Student: What chemical problem does this site on trafficking protein particle complex subunit 6A, from the squirrel family, pose for a nanobody?

Tutor: Largely nonpolar helical surfaces, dotted with charges, lie beside beta strands. A binder must cover greasy side chains while satisfying the polar groups it takes away from water.

Student: The target sequence is: MADAVLFEFLHTEMVAELWTPDPDPGSGGQKTCPSVLESMGFRVGQALGERLPRDTPAFREELDVLKFLCKDLWVAVFQKQMDGLRTNHQGTYVLQDNSFPLLVPMASGLQYLEEAPKFLAFTCGLLCGALHTLGFQSLVTASVAALPACKFQVVIQKP

The starting nanobody, numbered sequentially rather than by an antibody scheme, is: EVQLVESGGGLVQPGGSLRLSCAASGRILSSAPMAWYRQAPGKGRELVAGIGAFDRTDYADSVKGRFTISRDNAKNTLYLQMNSLRPEDTAVYYCAASAELGYGAGAFSEKYFDYWGQGTLVTVSS

Modelled complex:
Amino acid sequence: MADAVLFEFLHTEMVAELWTPDPDPGSGGQKTCPSVLESMGFRVGQALGERLPRDTPAFREELDVLKFLCKDLWVAVFQKQMDGLRTNHQGTYVLQDNSFPLLVPMASGLQYLEEAPKFLAFTCGLLCGALHTLGFQSLVTASVAALPACKFQVVIQKP
Amino acid sequence: EVQLVESGGGLVQPGGSLRLSCAASGRILSSAPMAWYRQAPGKGRELVAGIGAFDRTDYADSVKGRFTISRDNAKNTLYLQMNSLRPEDTAVYYCAASAELGYGAGAFSEKYFDYWGQGTLVTVSS
């Protein structure tokens, strides 16, 4: 209880203090640099990817890793499981959370939907970092149609 | 239901300029990703430029420095200013928009877009 509430408050303050819309604004599409929040998430994700699987049987296939993210990792961070996992069986996965804890506080303000992308940057990094530690390079894209639900599309890249 | 209508295409000489417009009907979130794609004869559709949340932009290497994407949320319109046009820019140009707000590396990927226009032809030749 207290740990989840503390993280939600801390994350909200991190967004308020650290969000930069374009960390390299003069680049004009030459190279997209991750936001500070995404970079922080990546580092935390790496650490979680090292620690959490020690109590889990060895992964047999790529899908097992994605299931681990939806269940064990999500429980460790958000104290819930993802609501859905879909795949095209060609390295693209969509992870669905119908009530994402980091978006729930803003759901009471209807005009706050436009701010939602700020609150997804850390978690995109988190997923990418955990996958990296588990041996996978990935591209993570988050999307929001209506608060507080979100989707994370994960594309596993070949090394 | 959102409909996208492109305009501004036409015949132009190399080195010339064109400005494409994409008028949207219906509701598009002001920070939702929008993009211009193009398809040259016999080729696949490729991203030209995208504009996303907080006006983050991205450009294909082949058009960087020559093309500028922008939007006017009050007019619900997306623009592409194309300068220093070359024959290889000849293509049908499509406007695309997402129904959702997005963050991340794939925000401008083709499958992320829910709405597509019919296209406007740009021909660059002498």
């Amino acid at each position: 209880m207290a740990d989840a509430v503390l993280f939600e408050f801390l994350h909200t303050e991190m967004v308020a203090e650290l969000w930069t819309p374009d960390p390299d604004p003069g680049s004009g599409g030459q190279k997209t640099c991750p936001s500070v929040l995404e970079s922080m998430g990546f580092r935390v994700g790496q650490a979680l990817g090292e620690r959490l699987p020690r109590d889990t049987p060895a992964f047999r296939e790529e899908l097992d890793v994605l299931k681990f993210l939806c269940k064990d990792l999500w429980v460790a961070v958000f104290q819930k499981q993802m609501d859905g996992l879909r795949t095209n069986h060609q390295g693209t996965y969509v992870l669905q959370d119908n009530s994402f804890p980091l978006l729930v506080p803003m759901a009471s303000g209807l005009q706050y939907l436009e701010e939602a992308p700020k609150f997804l940057a850390f978690t995109c990094g988190l997923l990418c970092g955990a996958l990296h530690t588990l041996g996978f390079q990935s591209l993570v894209t988050a999307s929001v149609a209506a608060l507080p639900a979100c989707k994370f599309q994960v594309v596993i890249q070949k090394p | 239901e959102v409909q996208l209508v492109e305009s501004g295409g036409g015949l132009v000489q190399p080195g010339g300029s064109l400005r494409l417009s994409c008028a949207a009907s219906g509701r598009i979130l002001s920070s939702a990703p929008m993009a211009w794609y193009r398809q040259a004869p016999g080729k696949g559709r490729e991203l030209v430029a995208g504009i996303g949340a907080f006006d983050r932009t991205d450009y294909a290497d082949s058009v960087k420095g020559r093309f500028t994407i922008s939007r006017d949320n009050a007019k619900n319109t997306l623009y592409l200013q194309m300068n220093s046009l070359r024959p290889e820019d000849t293509a049908v140009y499509y406007c695309a928009a997402s129904a959702e707000l997005g963050y991340g590396a794939g925000a401008f990927s083709e499958k992320y877009f829910d709405y597509w226009g019919q296209g406007t032809l740009v021909t660059v030749s002498s």

Tutor: Every structure and change in binding here is a prediction, with no measurement behind it.

Student: What does L101->I do in the binder's CDR3?

Tutor: It is predicted to stabilize the complex greatly, and this candidate becomes the parent. Isoleucine keeps leucine's contacts with target L113 and P117 and its backbone hydrogen bond to V144, but leaves E114. Binder F54 and Y103 gain contacts with target P34 and L120, respectively, so the beta-branched side chain may seat the loops better.

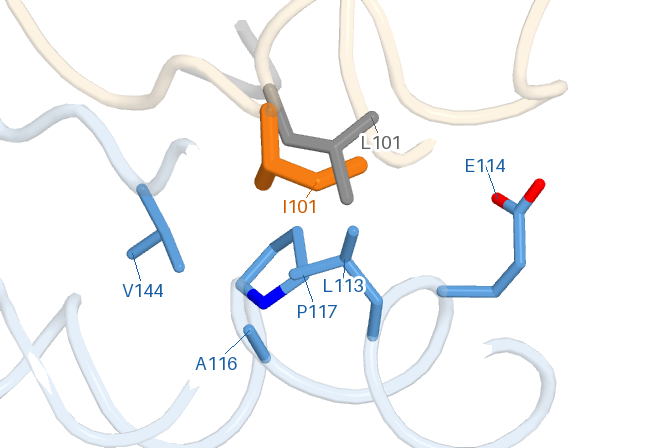
L101->I near target L113, P117 and V144, with the old side chain gray, the new one orange and target residues blue. Only one of the repeated predictions is pictured each time, with dashes for its possible hydrogen bonds; only those that persist from model to model count as bonds in the text.

Student: What about E100->M/I101->F?

Tutor: This pair is predicted to destabilize the complex severely. The parent's E100 touches target V144 and A145, while its I101 meets L113 and P117. The candidate has no reliable placement. Phenylalanine may be too bulky, but neither substitution is isolated.

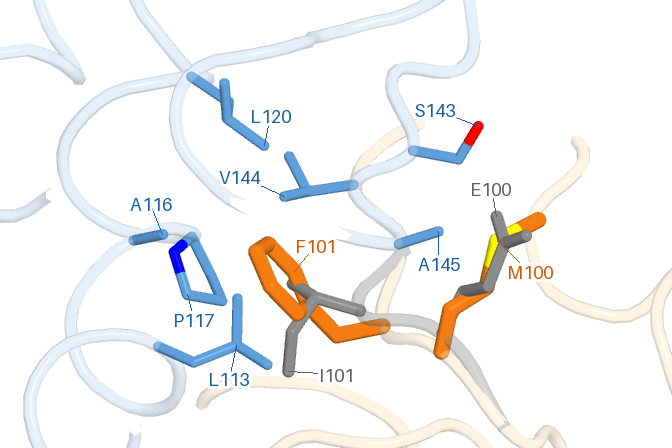
E100->M/I101->F beside target L113, P117, V144 and A145.

Student: And L29->V/G106->M?

Tutor: Strong destabilization is predicted. In the parent, CDR1's L29 rests against target L113 and E114, and CDR3's G106 grazes target T141. Valine might fall short of that helix, though without a trustworthy bound structure the cause stays open.

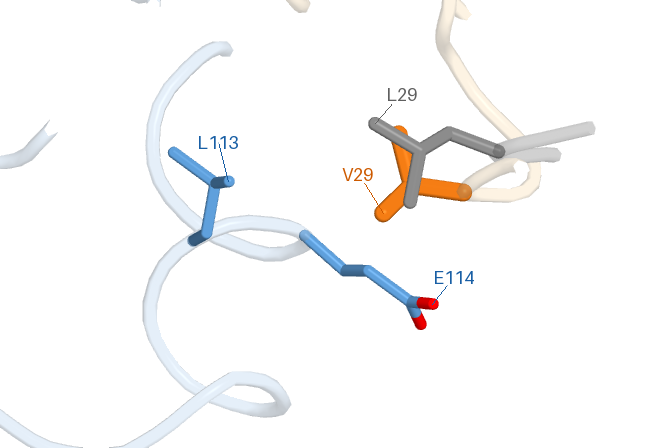
L29->V beside target L113 and E114.

Student: How does S31->T/E110->A fare?

Tutor: It is predicted to destabilize the complex. Threonine preserves serine's hydrogen bonding to target E114's side chain but loses the bond to its backbone and the contact with P117. Binder position 110 makes no lasting contact either way. The added methyl may fit awkwardly, although either substitution could contribute.

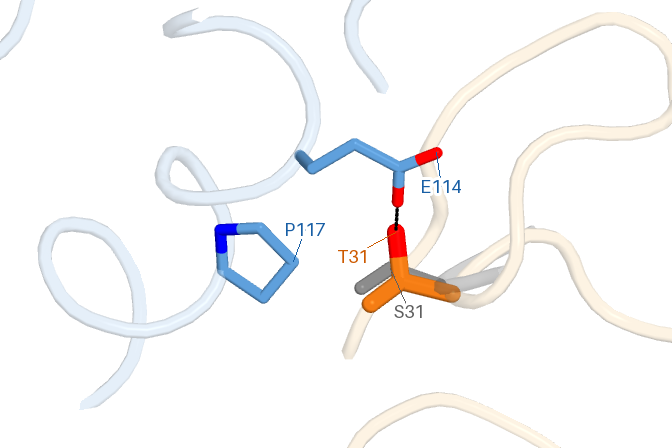
S31->T beside target E114 and P117.

Student: What happens with A53->I/F54->W in CDR2?

Tutor: The prediction is a large loss of stability. The parent's A53 touches target P117, and its F54 nestles among W19, P34, P117 and K118. Enlarging both may crowd this patch, but the candidate's position is too uncertain to tell.

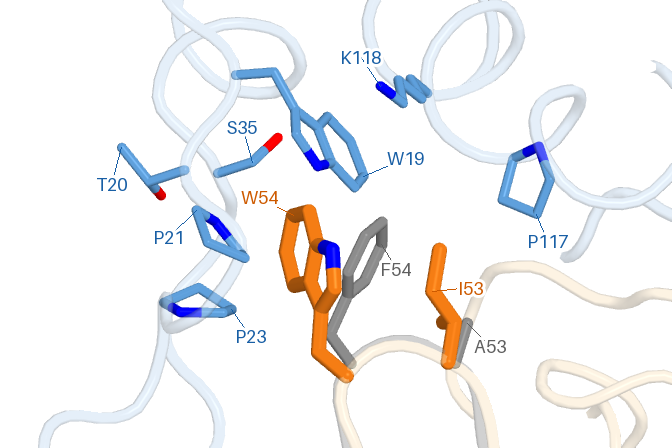
A53->I/F54->W near target W19, P117 and K118.

Student: And F54->L alone?

Tutor: That is predicted to destabilize the complex. Of the ring's target partners, leucine retains only W19. It is still hydrophobic, but in this parent it apparently cannot span the patch.

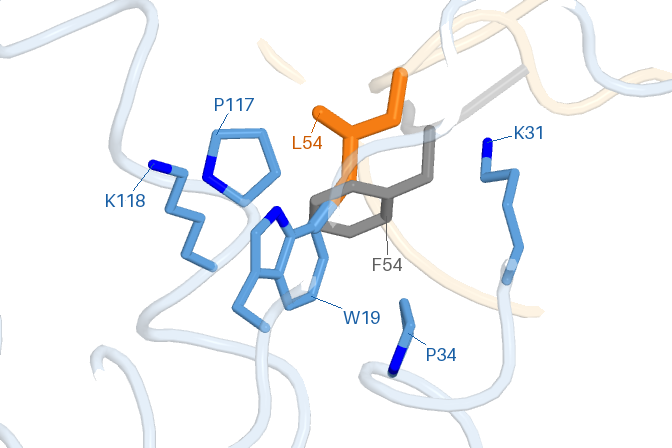
F54->L among target W19, P34, P117 and K118.

Student: What does S31->N do?

Tutor: It too is predicted to destabilize the complex. Asparagine loses serine's side-chain bond to the carboxylate of target E114, and its contact with P117, while bonds involving backbone persist. New contacts from binder E100 to target S143 and binder I101 to target E114 apparently do not compensate.

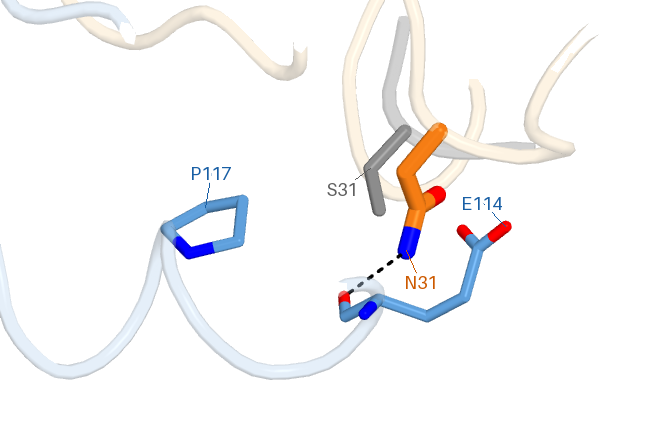
S31->N beside target E114 and P117.

Student: How about Y112->L in CDR3?

Tutor: Predicted stability is essentially unchanged, and the parent stays. Tyrosine lies against target T141 and hydrogen-bonds to Q153, whereas leucine only brushes T141. Binder S31 also loses a bond to target E114. These losses do not explain the neutral outcome, though they suggest the tyrosine is dispensable.

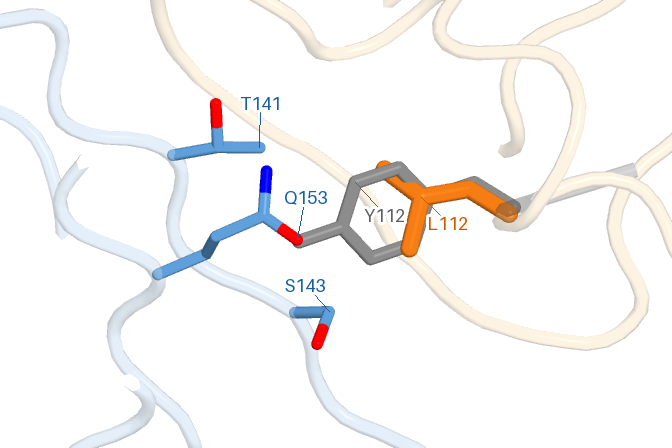
Y112->L near target T141, S143 and Q153.

Student: And I101->L/Y103->D?

Tutor: Together they are predicted to destabilize the complex sharply, leaving no dependable binding mode. The parent's Y103 contacts target P34, L120, A121 and C124, hydrogen-bonds to E38, and pairs backbones with A142. Aspartate would remove the ring and put negative charge near E38. The candidate also undoes the favorable isoleucine, so both probably matter.

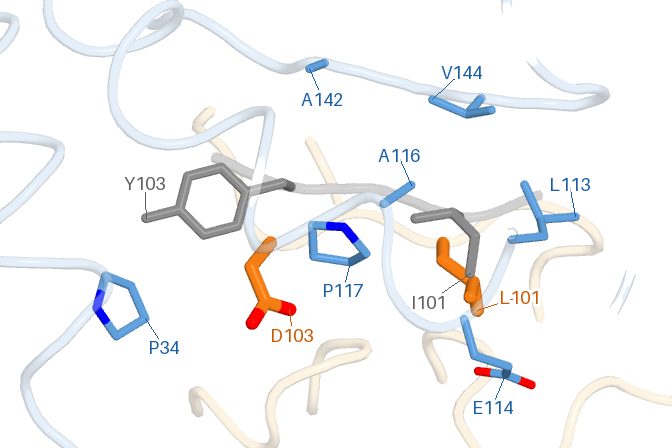
I101->L/Y103->D laid onto the parent's pose, near target P34, L113, P117 and A142.

Student: What follows from K111->D?

Tutor: Reversing this CDR3 charge is predicted to destabilize the complex. Lysine hydrogen-bonds to target Q153, while aspartate, shorter and unable to donate that bond, finds no steady partner. Binder A105 also loses its backbone bond to target T141.

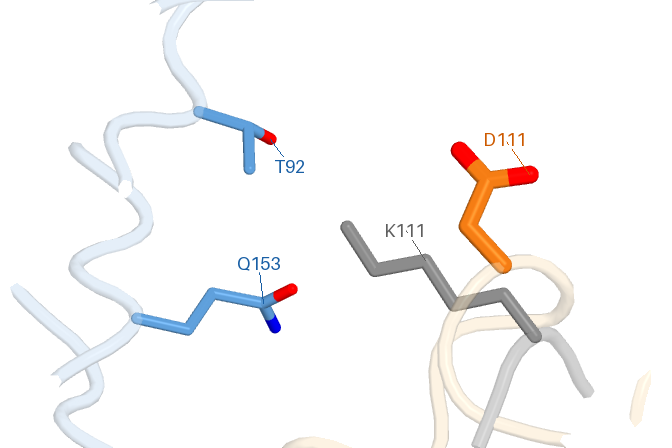
K111->D near target T92 and Q153.

Student: And from G104->R/K111->L?

Tutor: A much less stable complex is predicted, with no clear docking arrangement. The parent's G104 skims target V140 and T141, where arginine may lack room, and leucine cannot reproduce lysine's bond to target Q153. Their effects cannot be separated.

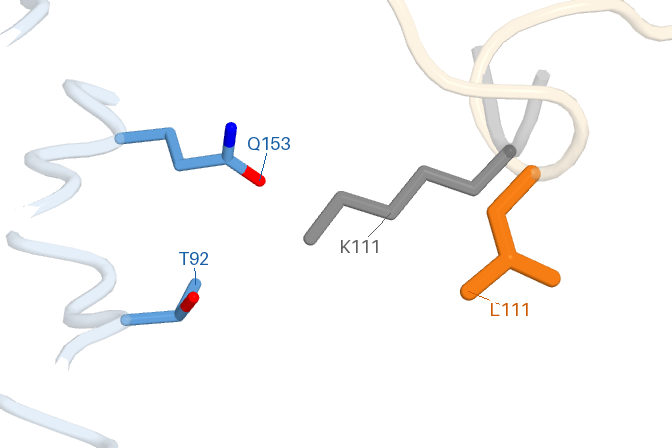
K111->L laid onto the parent's pose, near target T92 and Q153.

Student: What about F54->I/Y103->N?

Tutor: These are predicted to destabilize the complex heavily. The candidate's contacts cannot be trusted, but it gives up the rings that cover target W19, P34, L120 and their neighbors. Lost nonpolar coverage is a plausible cause.

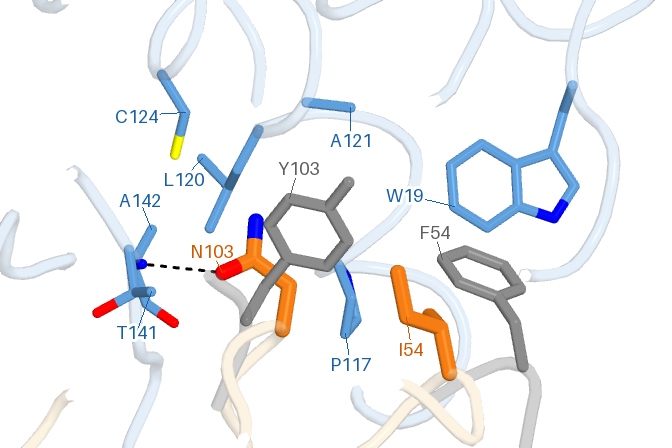
F54->I/Y103->N near target W19, P117, L120 and C124.

Student: How does F54->L/G102->V fare?

Tutor: It is predicted to stabilize the complex and becomes the parent. Leucine now keeps phenylalanine's target partners W19, P34, P117 and K118. Valine lightly touches target T141 as well as glycine's neighbors A142 and S143, and the backbone bond to T141 passes from binder A105 to G106. Since F54->L alone is unfavorable, valine appears to make the difference, perhaps by restricting CDR3's flexibility.

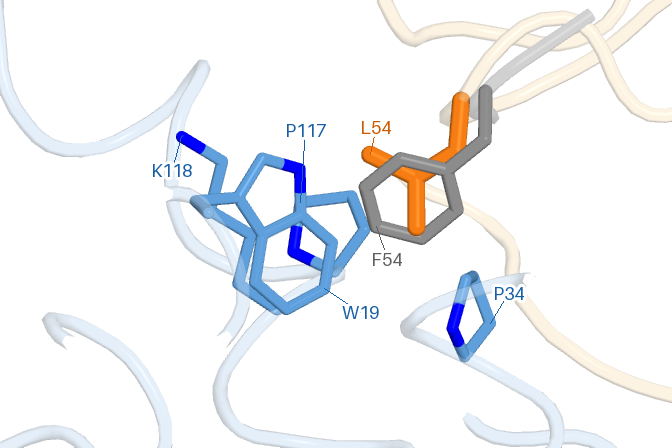
F54->L beside target W19, P34, P117 and K118.

Student: And G104->Y/K111->D?

Tutor: Marked destabilization is predicted, and no credible pose emerges. Aspartate again cannot supply lysine's bond to target Q153, and tyrosine may not fit where glycine lies close to target V140 and T141. Its own share is unknown.

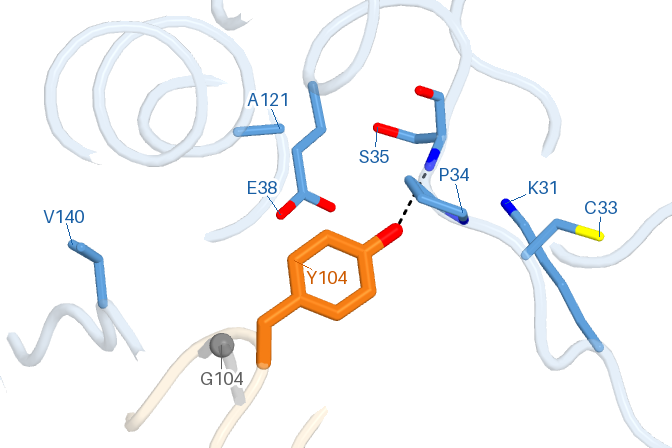
G104->Y near target P34, E38, A121 and V140.

Student: What does S31->N/G106->L do?

Tutor: The pair is predicted to stabilize the complex, and both are kept. Leucine retains glycine's backbone bond to target T141 and adds nonpolar contact with L139 and V155. Asparagine bonds to target E114's backbone and leans on E114 and P117, but loses serine's bonds to the carboxylate. Because S31->N is unfavorable in an earlier parent, leucine is the likelier source of the gain, though it never appears alone.

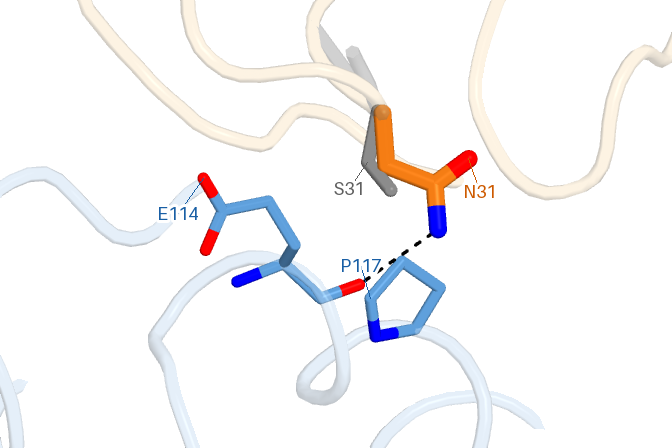
S31->N next to target E114 and P117.

Student: Which design is best overall?

Tutor: The one carrying S31->N/F54->L/L101->I/G102->V/G106->L, predicted to form a far more stable complex than the starting nanobody: EVQLVESGGGLVQPGGSLRLSCAASGRILSNAPMAWYRQAPGKGRELVAGIGALDRTDYADSVKGRFTISRDNAKNTLYLQMNSLRPEDTAVYYCAASAEIVYGALAFSEKYFDYWGQGTLVTVSS

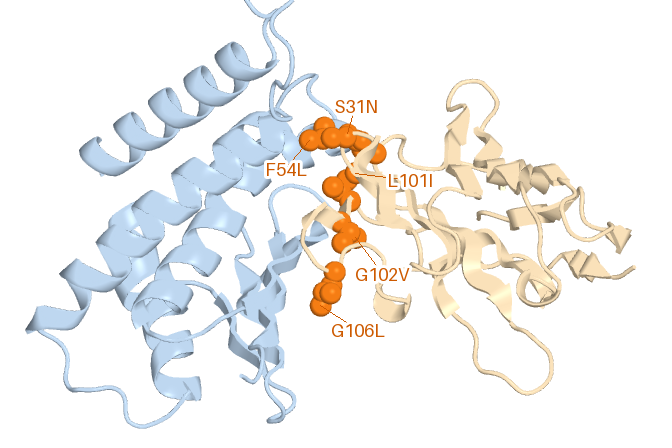
The whole final complex, with the target pale blue, the binder pale orange and side chains that differ from the start as orange spheres.

Student: So what does this target want from a binder?

Tutor: The predictions favor a CDR3 that bridges helices and strands, with binder positions 101, 103 and 105 pairing backbones with target V144, A142 and V140. On the binder, they favor isoleucine at 101, valine at 102 and a long hydrogen-bond donor at 111, and probably tyrosine at 103 and leucine at 106. Position 54 suits a hydrophobe that spans target W19 to P117, with leucine favored only alongside binder V102. Position 31 suits a small polar partner for target E114, while 112 seems tolerant.

They disfavor aspartate at binder 111. Less certainly, because the evidence comes from paired substitutions, they argue against small polar residues at 103, bulky ones at 101 or 104, and enlarging 53 and 54 together.